# Mutating a helical minibinder against a molybdopterin synthase sulfur carrier subunit

The target is the sulfur carrier subunit of molybdopterin synthase from Gammaproteobacteria, possibly a single domain of it.

Target sequence: MIKVLFFGRLGDIAGAEERKVSVPEQVRTVDDLRQLLGEDGEALAKALNEPQVMVAVNQDLVEWDHVFEDEDEVAFLPPVTGG

The site spans a strand surface that includes the target's F7, M54, A56 and L77, bordered by polar residues such as Q59, D60 and E73 and by the loop from P78 to T81. The binder has 94 residues and meets this site with helices 1 and 2.

Starting binder: DEEEIQELFRELFKLASELLKEYSSGLSKEEKRKLFQYFWEIAADYVYDLIEQEEFAELSEEEKREVYRAFLEEFREKLRKYLREIRRRRKKKQ

Modelled complex:
Amino acid sequence: MIKVLFFGRLGDIAGAEERKVSVPEQVRTVDDLRQLLGEDGEALAKALNEPQVMVAVNQDLVEWDHVFEDEDEVAFLPPVTGG
Amino acid sequence: DEEEIQELFRELFKLASELLKEYSSGLSKEEKRKLFQYFWEIAADYVYDLIEQEEFAELSEEEKREVYRAFLEEFREKLRKYLREIRRRRKKKQ
């Protein structure tokens, strides 16, 4: 079980600022998590895949190939310029 | 230009993350989460305010780098002030 945080407008698009998510075993990287969350709908998928979106794990910015652990907090941060 | 603005935002946020780690002893998990969100909001506001200034577009590249440095320092001091206030409140409760 992990906690997912949606910063800024991503929270509006996701319908919540945070979620608790149970992830399948094959979902290992934050990029995998992004794709899993995007299955909820086209709007969220498009927003999470914008080129300038950043991701953080436990308050540290990470690269998209970062492998998260159980009980981690994963935050998605939208582009500032609104892109 | 848009890439430069996003890079400034990334640098501001990395600085925020580093300061949060530096001050993290004595902070609860909930406090760190709230500070992380607040610091993101401050960084976003700073970048948004910068891109709306017409005078910024007229600056030379060297002048732009000085503006970036000044923003980073101002951001650092604002976050330190906020972290000191949080520590002051906790000491008062004890």

All structures and effects described here are computed, not measured. Each round mutates the baseline, the best design so far. Mutated positions always belong to the binder, and the residues they contact to the target.

## Round 1: R10->F + F13->Y

In helix 1, R10 rests on M54, and F13 on L61 and L77. The double mutant is expected to be a weaker binder. F10 adds contact with L61 and Y13 keeps the old partners, while the binder's E2 leaves T81. A hydroxyl may sit poorly between leucines, but the two mutations cannot be separated.

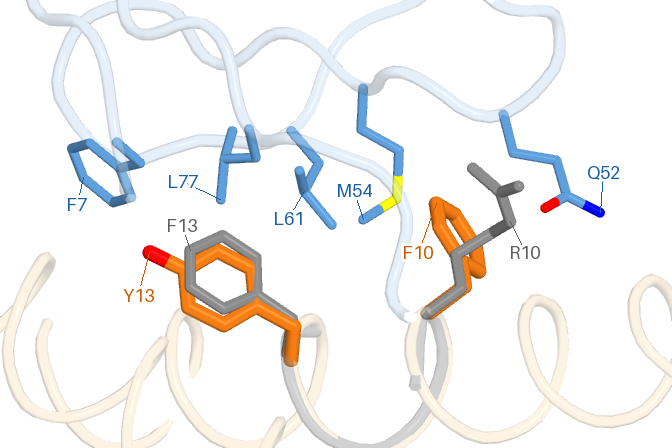
R10->F + F13->Y near the target's M54, L61 and L77, with old side chains gray, new ones orange and target residues blue. Here and below, any dashes link polar atoms that lie close in one sampled model; the description keeps to bonds found in a majority of the models.

## Round 2: E2->D

E2, at the start of helix 1, lies against T81 and hydrogen-bonds to it. Predicted binding is essentially unchanged. The shorter aspartate only grazes T81, suggesting that this peripheral hydrogen bond contributes little.

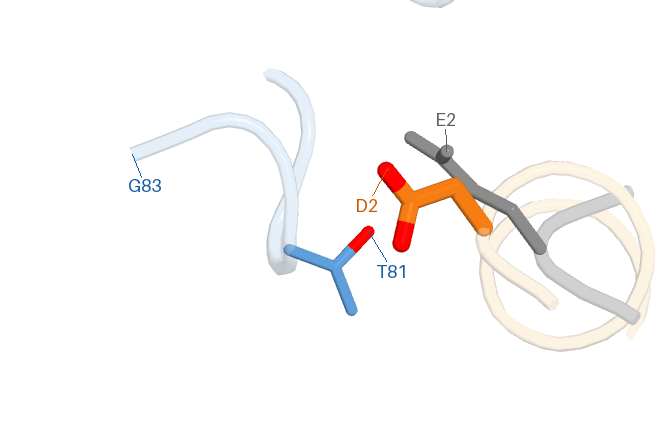
E2->D beside the target's T81 and G83.

## Round 3: F36->S

F36 in helix 2 sits against F7, A56 and Q59. Serine here is predicted to destabilize the complex. It hydrogen-bonds to Q59, but the binder shifts, and its R33, Q37 and W40 lose contact with L5, F7 and G8, respectively. A small polar group probably cannot replace the ring's nonpolar surface.

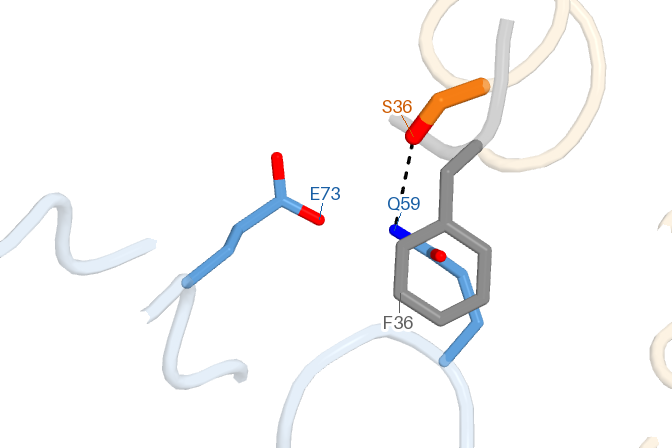
F36->S with the target's Q59 and E73, the old binder overlaid on the new pose.

## Round 4: R10->S + K29->M

R10 contacts M54, and K29 in helix 2 forms a salt bridge with E73. The result is a large predicted loss. In a shifted pose, S10 hydrogen-bonds to D60 and M29 only brushes E17. The binder's S17 and L20 let go of Q59, and its V47 leaves V80. Either the missing salt bridge or the shortened side chain at 10 could be responsible.

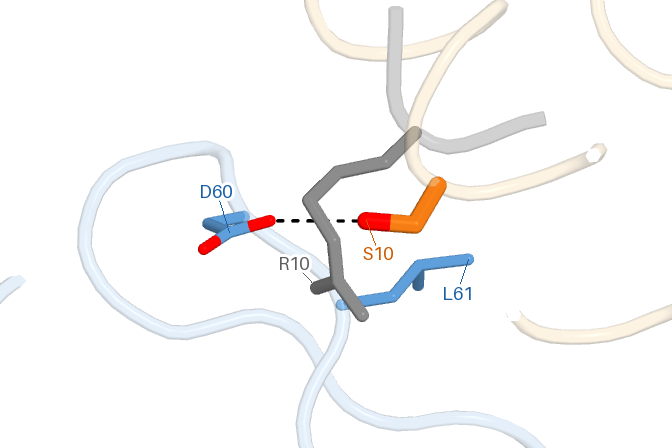
R10->S near the target's D60 and L61, the old binder overlaid on the new pose.

## Round 5: Q6->E

Q6 in helix 1 touches Q52 and P79 and hydrogen-bonds to the V80 backbone. The mutation has no appreciable effect on predicted binding. Glutamate, similar in shape, keeps these interactions and adds packing on V80 and T81 and hydrogen bonds to T81. The cost of shedding water from a charged group may offset the additions.

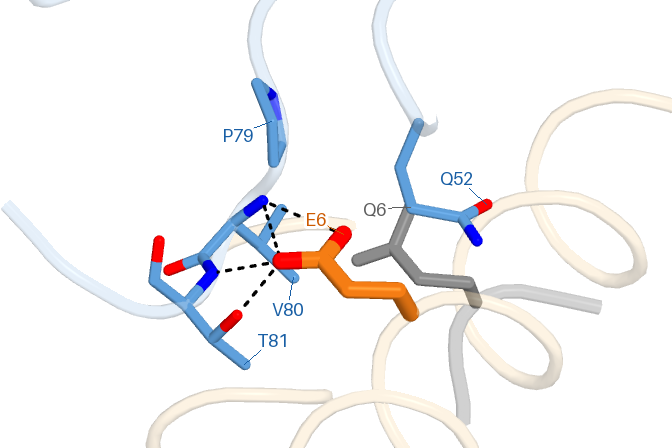
Q6->E among the target's Q52, P79, V80 and T81.

## Round 6: F9->Y + F36->W

F9 in helix 1 covers M54 and V80, while F36 meets F7, A56 and Q59. Enlarging both side chains is predicted to impair binding. Each keeps its partners, W36 also reaches A75, and the binder's R33 gains a salt bridge with E18. However, its L20 separates from Q59 and its E2 from T81. Added bulk at either position may disturb the fit.

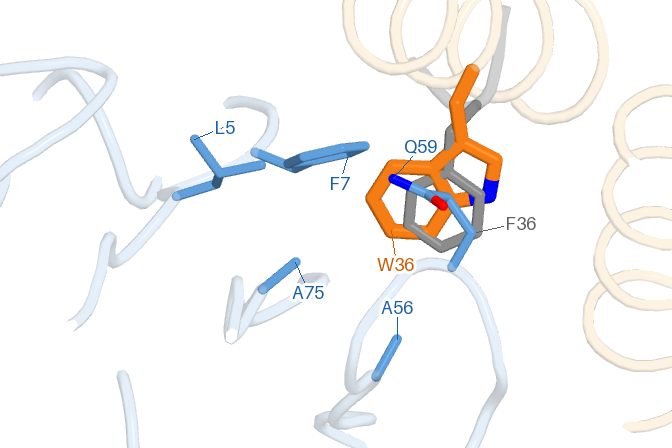
F36->W with the target's L5, F7, A56, Q59 and A75.

## Round 7: K32->T + R33->W

In helix 2, K32 just reaches Q59. R33 lies on L5 and the like-charged K3 and forms a salt bridge with E73. A weaker binder is expected from this pair. T32 remains marginal, while W33 spreads over L5, F7, Q59 and A75 and hydrogen-bonds to E73. The pose moves, pulling the binder's Q6 off P79, F9 off M54 and L20 off Q59. The new packing may not repay these losses and the missing salt bridge.

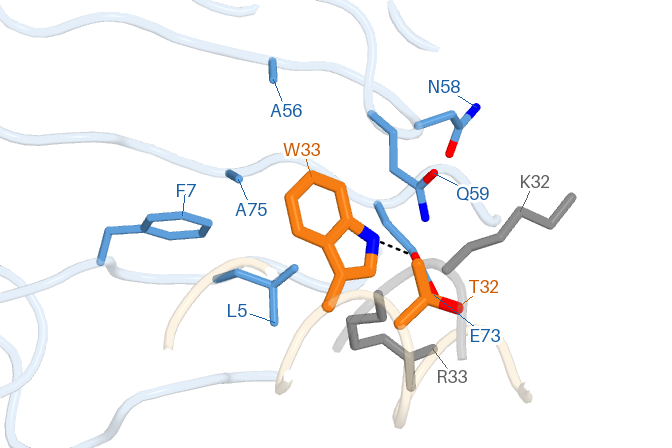
K32->T + R33->W near the target's L5, F7, Q59, E73 and A75.

## Round 8: F9->Q

The ring of F9 contacts M54 and V80. With glutamine, the predicted stability of the complex stays about level. Q9 keeps both partners and hydrogen-bonds to the V80 backbone, although the binder's E2, Q6 and R10 each give up some packing. An aromatic ring appears dispensable here.

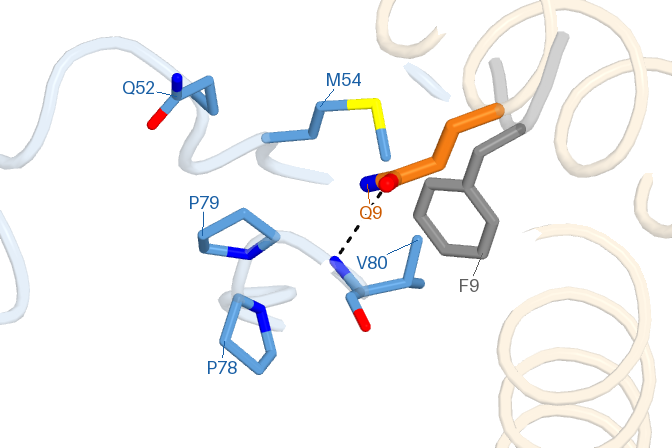
F9->Q with the target's Q52, M54, P78, P79 and V80.

## Round 9: Q37->R

Q37 in helix 2 leans on F7. Arginine is predicted to stabilize the complex, and this variant becomes the baseline. R37 stays on F7, extends to E17 and hydrogen-bonds to the backbones of F6 and E17. The binder's K29 also gains a hydrogen bond to the E71 backbone. Arginine's length probably lets it cover the ring while reaching carbonyl groups that glutamine misses.

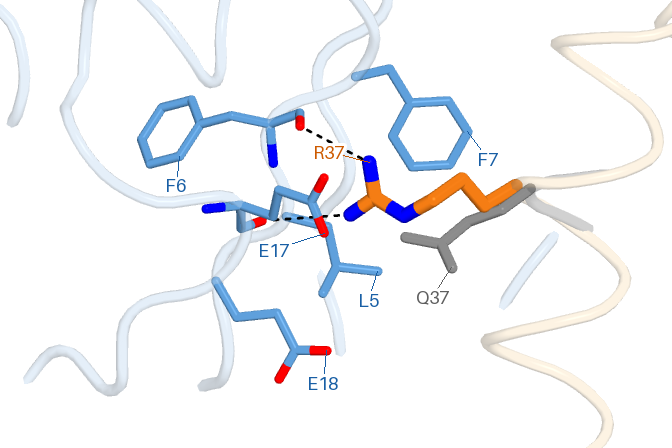
Q37->R beside the target's L5, F6, F7, E17 and E18.

## Round 10: Q6->F + F36->N

Q6 touches Q52 and P79 and bonds to the V80 backbone, and F36 lies on F7, A56 and Q59. Together, the mutations are predicted to impair binding severely. No reliable binding arrangement emerges, so new contacts cannot be assigned. Losing the ring at 36 was already unfavorable in round 3, and phenylalanine at 6 has no side-chain hydrogen-bonding group, so both may contribute.

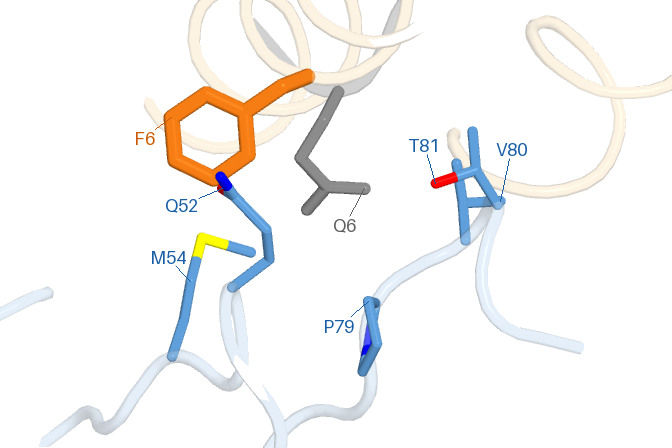
Q6->F near the target's Q52, P79 and V80, the variant overlaid on the earlier design's pose.

## Round 11: Q6->R

This round changes Q6 alone, where it meets Q52, P79 and the V80 backbone. The outcome is a predicted loss. R6 retains only Q52, and the binder's I5 leaves T81, although its S17 gains a hydrogen bond to D60 and its Y48 reaches G82. Arginine may be too long for the backbone hydrogen bond that glutamine and glutamate both make.

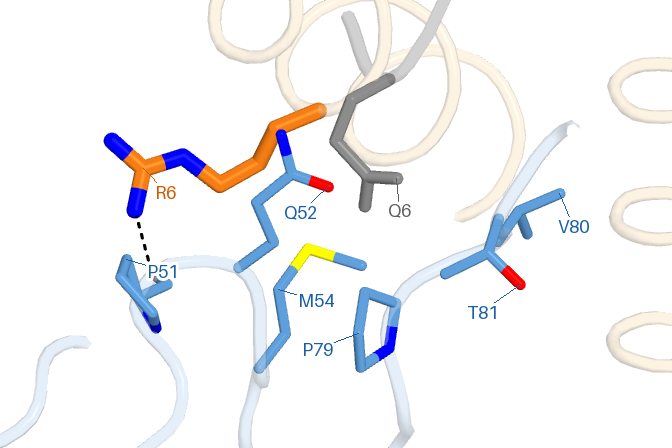
Q6->R with the target's Q52, P79, V80 and T81.

## Round 12: E2->V + W40->Y

In the current baseline, E2 hardly meets T81, while W40 in helix 2 covers F7, G8, L77 and P78. The variant is expected to bind about as well as the baseline. V2 is equally peripheral, and Y40 keeps all of tryptophan's partners, so a smaller aromatic seems sufficient for this patch.

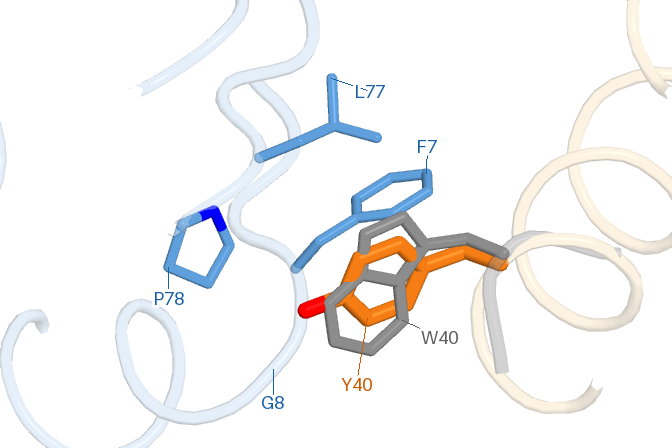
W40->Y against the target's F7, G8, L77 and P78.

## Round 13: K32->R + F36->T

K32 skims Q59, and F36 spans F7, A56 and Q59. This pair is predicted to destabilize the complex markedly. R32 finds no lasting partner, and T36 keeps only a faint contact with Q59. The binder's L20 also leaves Q59, and its K29 loses the E71 hydrogen bond. Removal of the ring is a plausible cause, given round 3, though R32 may add to the effect.

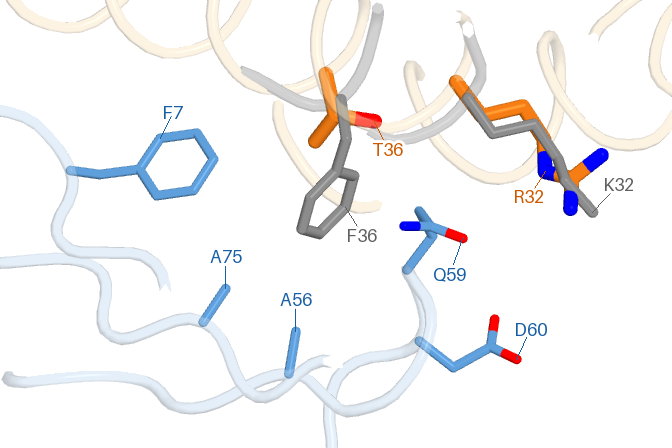
K32->R + F36->T near the target's F7, A56, Q59 and D60.

## Round 14: Y48->I

Y48 in helix 2 rests on V80 in the baseline. Isoleucine brings neither a predicted gain nor a loss. It still meets V80, while the binder's I5 slips off T81. Simple nonpolar contact appears to be enough here.

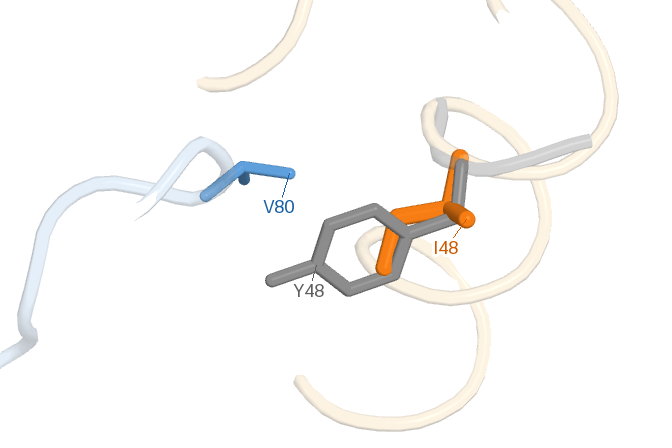
Y48->I beside the target's V80.

## Round 15: F13->L + W40->Y

F13 lies on L61 and L77, and W40 on F7, G8, L77 and P78. The double mutant is expected to be a much stronger binder and becomes the baseline, retaining R37. L13 contacts M54 instead of the leucines, Y40 keeps all but G8, and the binder's F36 now reaches L77. Smaller side chains may let the helices settle more snugly. W40->Y showed no benefit alongside E2->V, but F13->L is not tested alone, so the predicted gain belongs to the pair.

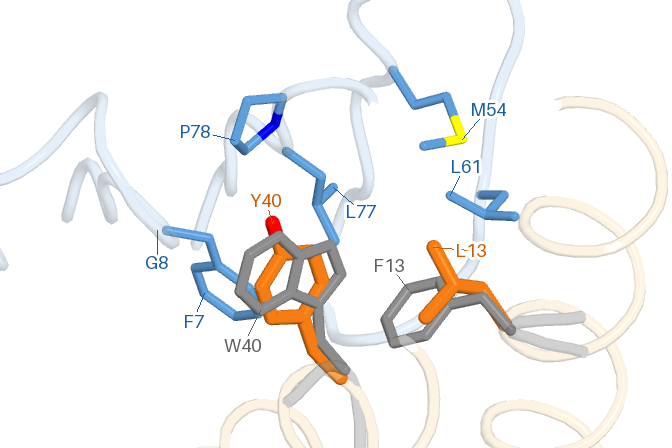
F13->L + W40->Y with the target's F7, M54, L61, L77 and P78.

## Round 16: K29->R

K29 forms a salt bridge with E73 and a hydrogen bond to the E71 backbone. Predicted binding holds steady. Arginine reproduces both interactions, suggesting that either long, positive side chain serves.

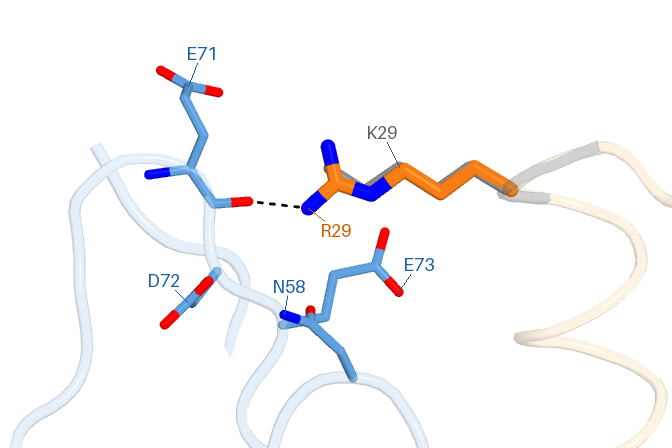
K29->R near the target's N58, E71, D72 and E73.

## Round 17: L20->Y

L20 in helix 1 sits against Q59. Tyrosine gives a large predicted loss. Y20 has no consistent target contact, and the binder's R37 loses its hydrogen bond to E17, although its I5 regains T81 and its R10 bonds to Q52. The ring may not fit where leucine does, but the contacts do not fully explain the size of the effect.

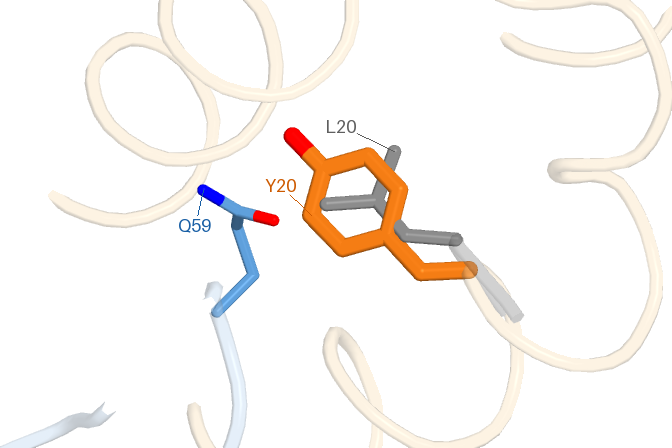
L20->Y beside the target's Q59.

## Round 18: E3->A + L20->R

E3 in helix 1 has no regular target partner, and L20 contacts Q59. The combination is expected to make a far weaker binder. A3 also stays clear of the target. R20 lies on Q59, hydrogen-bonds to its backbone and forms a salt bridge with D60. Meanwhile the binder's S17 trades its Q59 bond for one to D60, and R37 and Y40 lose packing on E17 and P78, respectively. As with tyrosine, a larger residue at 20 may unsettle the wider interface, though E3->A cannot be ruled out.

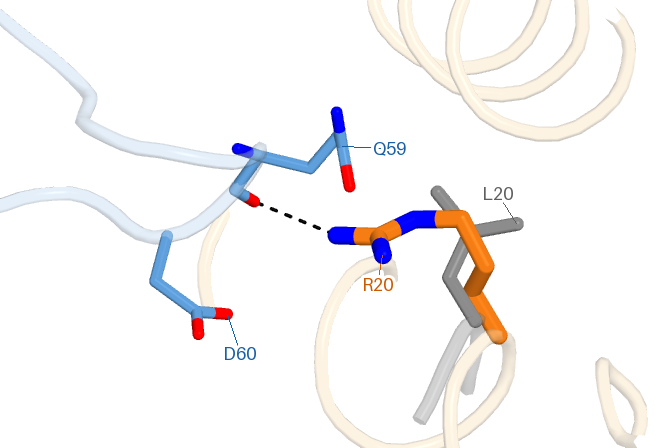
L20->R with the target's Q59 and D60.

## The final design

The best design overall comes from round 15 and carries F13->L + Q37->R + W40->Y. It is expected to be a much stronger binder than the starting design, and its interface is predicted with confidence.

Final binder: DEEEIQELFRELLKLASELLKEYSSGLSKEEKRKLFRYFYEIAADYVYDLIEQEEFAELSEEEKREVYRAFLEEFREKLRKYLREIRRRRKKKQ

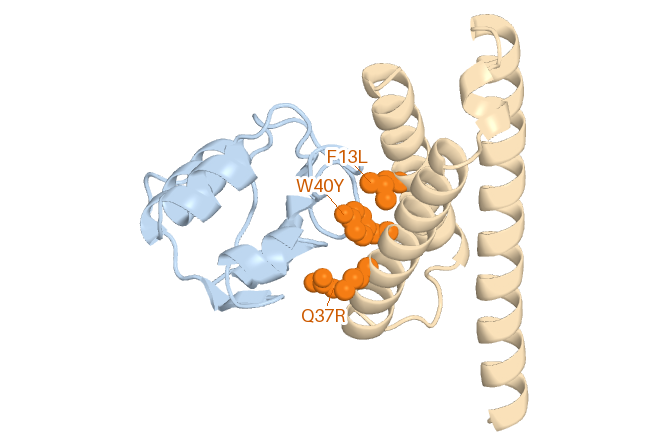
The final complex, with the target pale blue, the binder pale orange and side chains that differ from the start as orange spheres.

## What the target wants from a binder

The predictions favor moderately sized nonpolar side chains over the target's F7, M54, A56 and L77. On the binder, this means phenylalanine at 36, leucine at 13 together with tyrosine at 40, and a compact leucine at 20 against the target's Q59.

Around this center, they favor arginine at 37 to reach the target's F6 and E17 backbones, and glutamine or glutamate at 6 to bond with its V80 backbone. Lysine or arginine at 29 and arginine at 33 complement the target's E73, though their charges are removed only in double mutants. The binder's S17 and K21 bond to Q59 and D60 but are untested. Positions 2, 9 and 48 tolerate some variation.

The predictions argue against small polar residues at 36, large ones at 20 and arginine at 6. Extra bulk also calls for caution, since several variants gain local contacts yet lose others elsewhere and are expected to bind more weakly.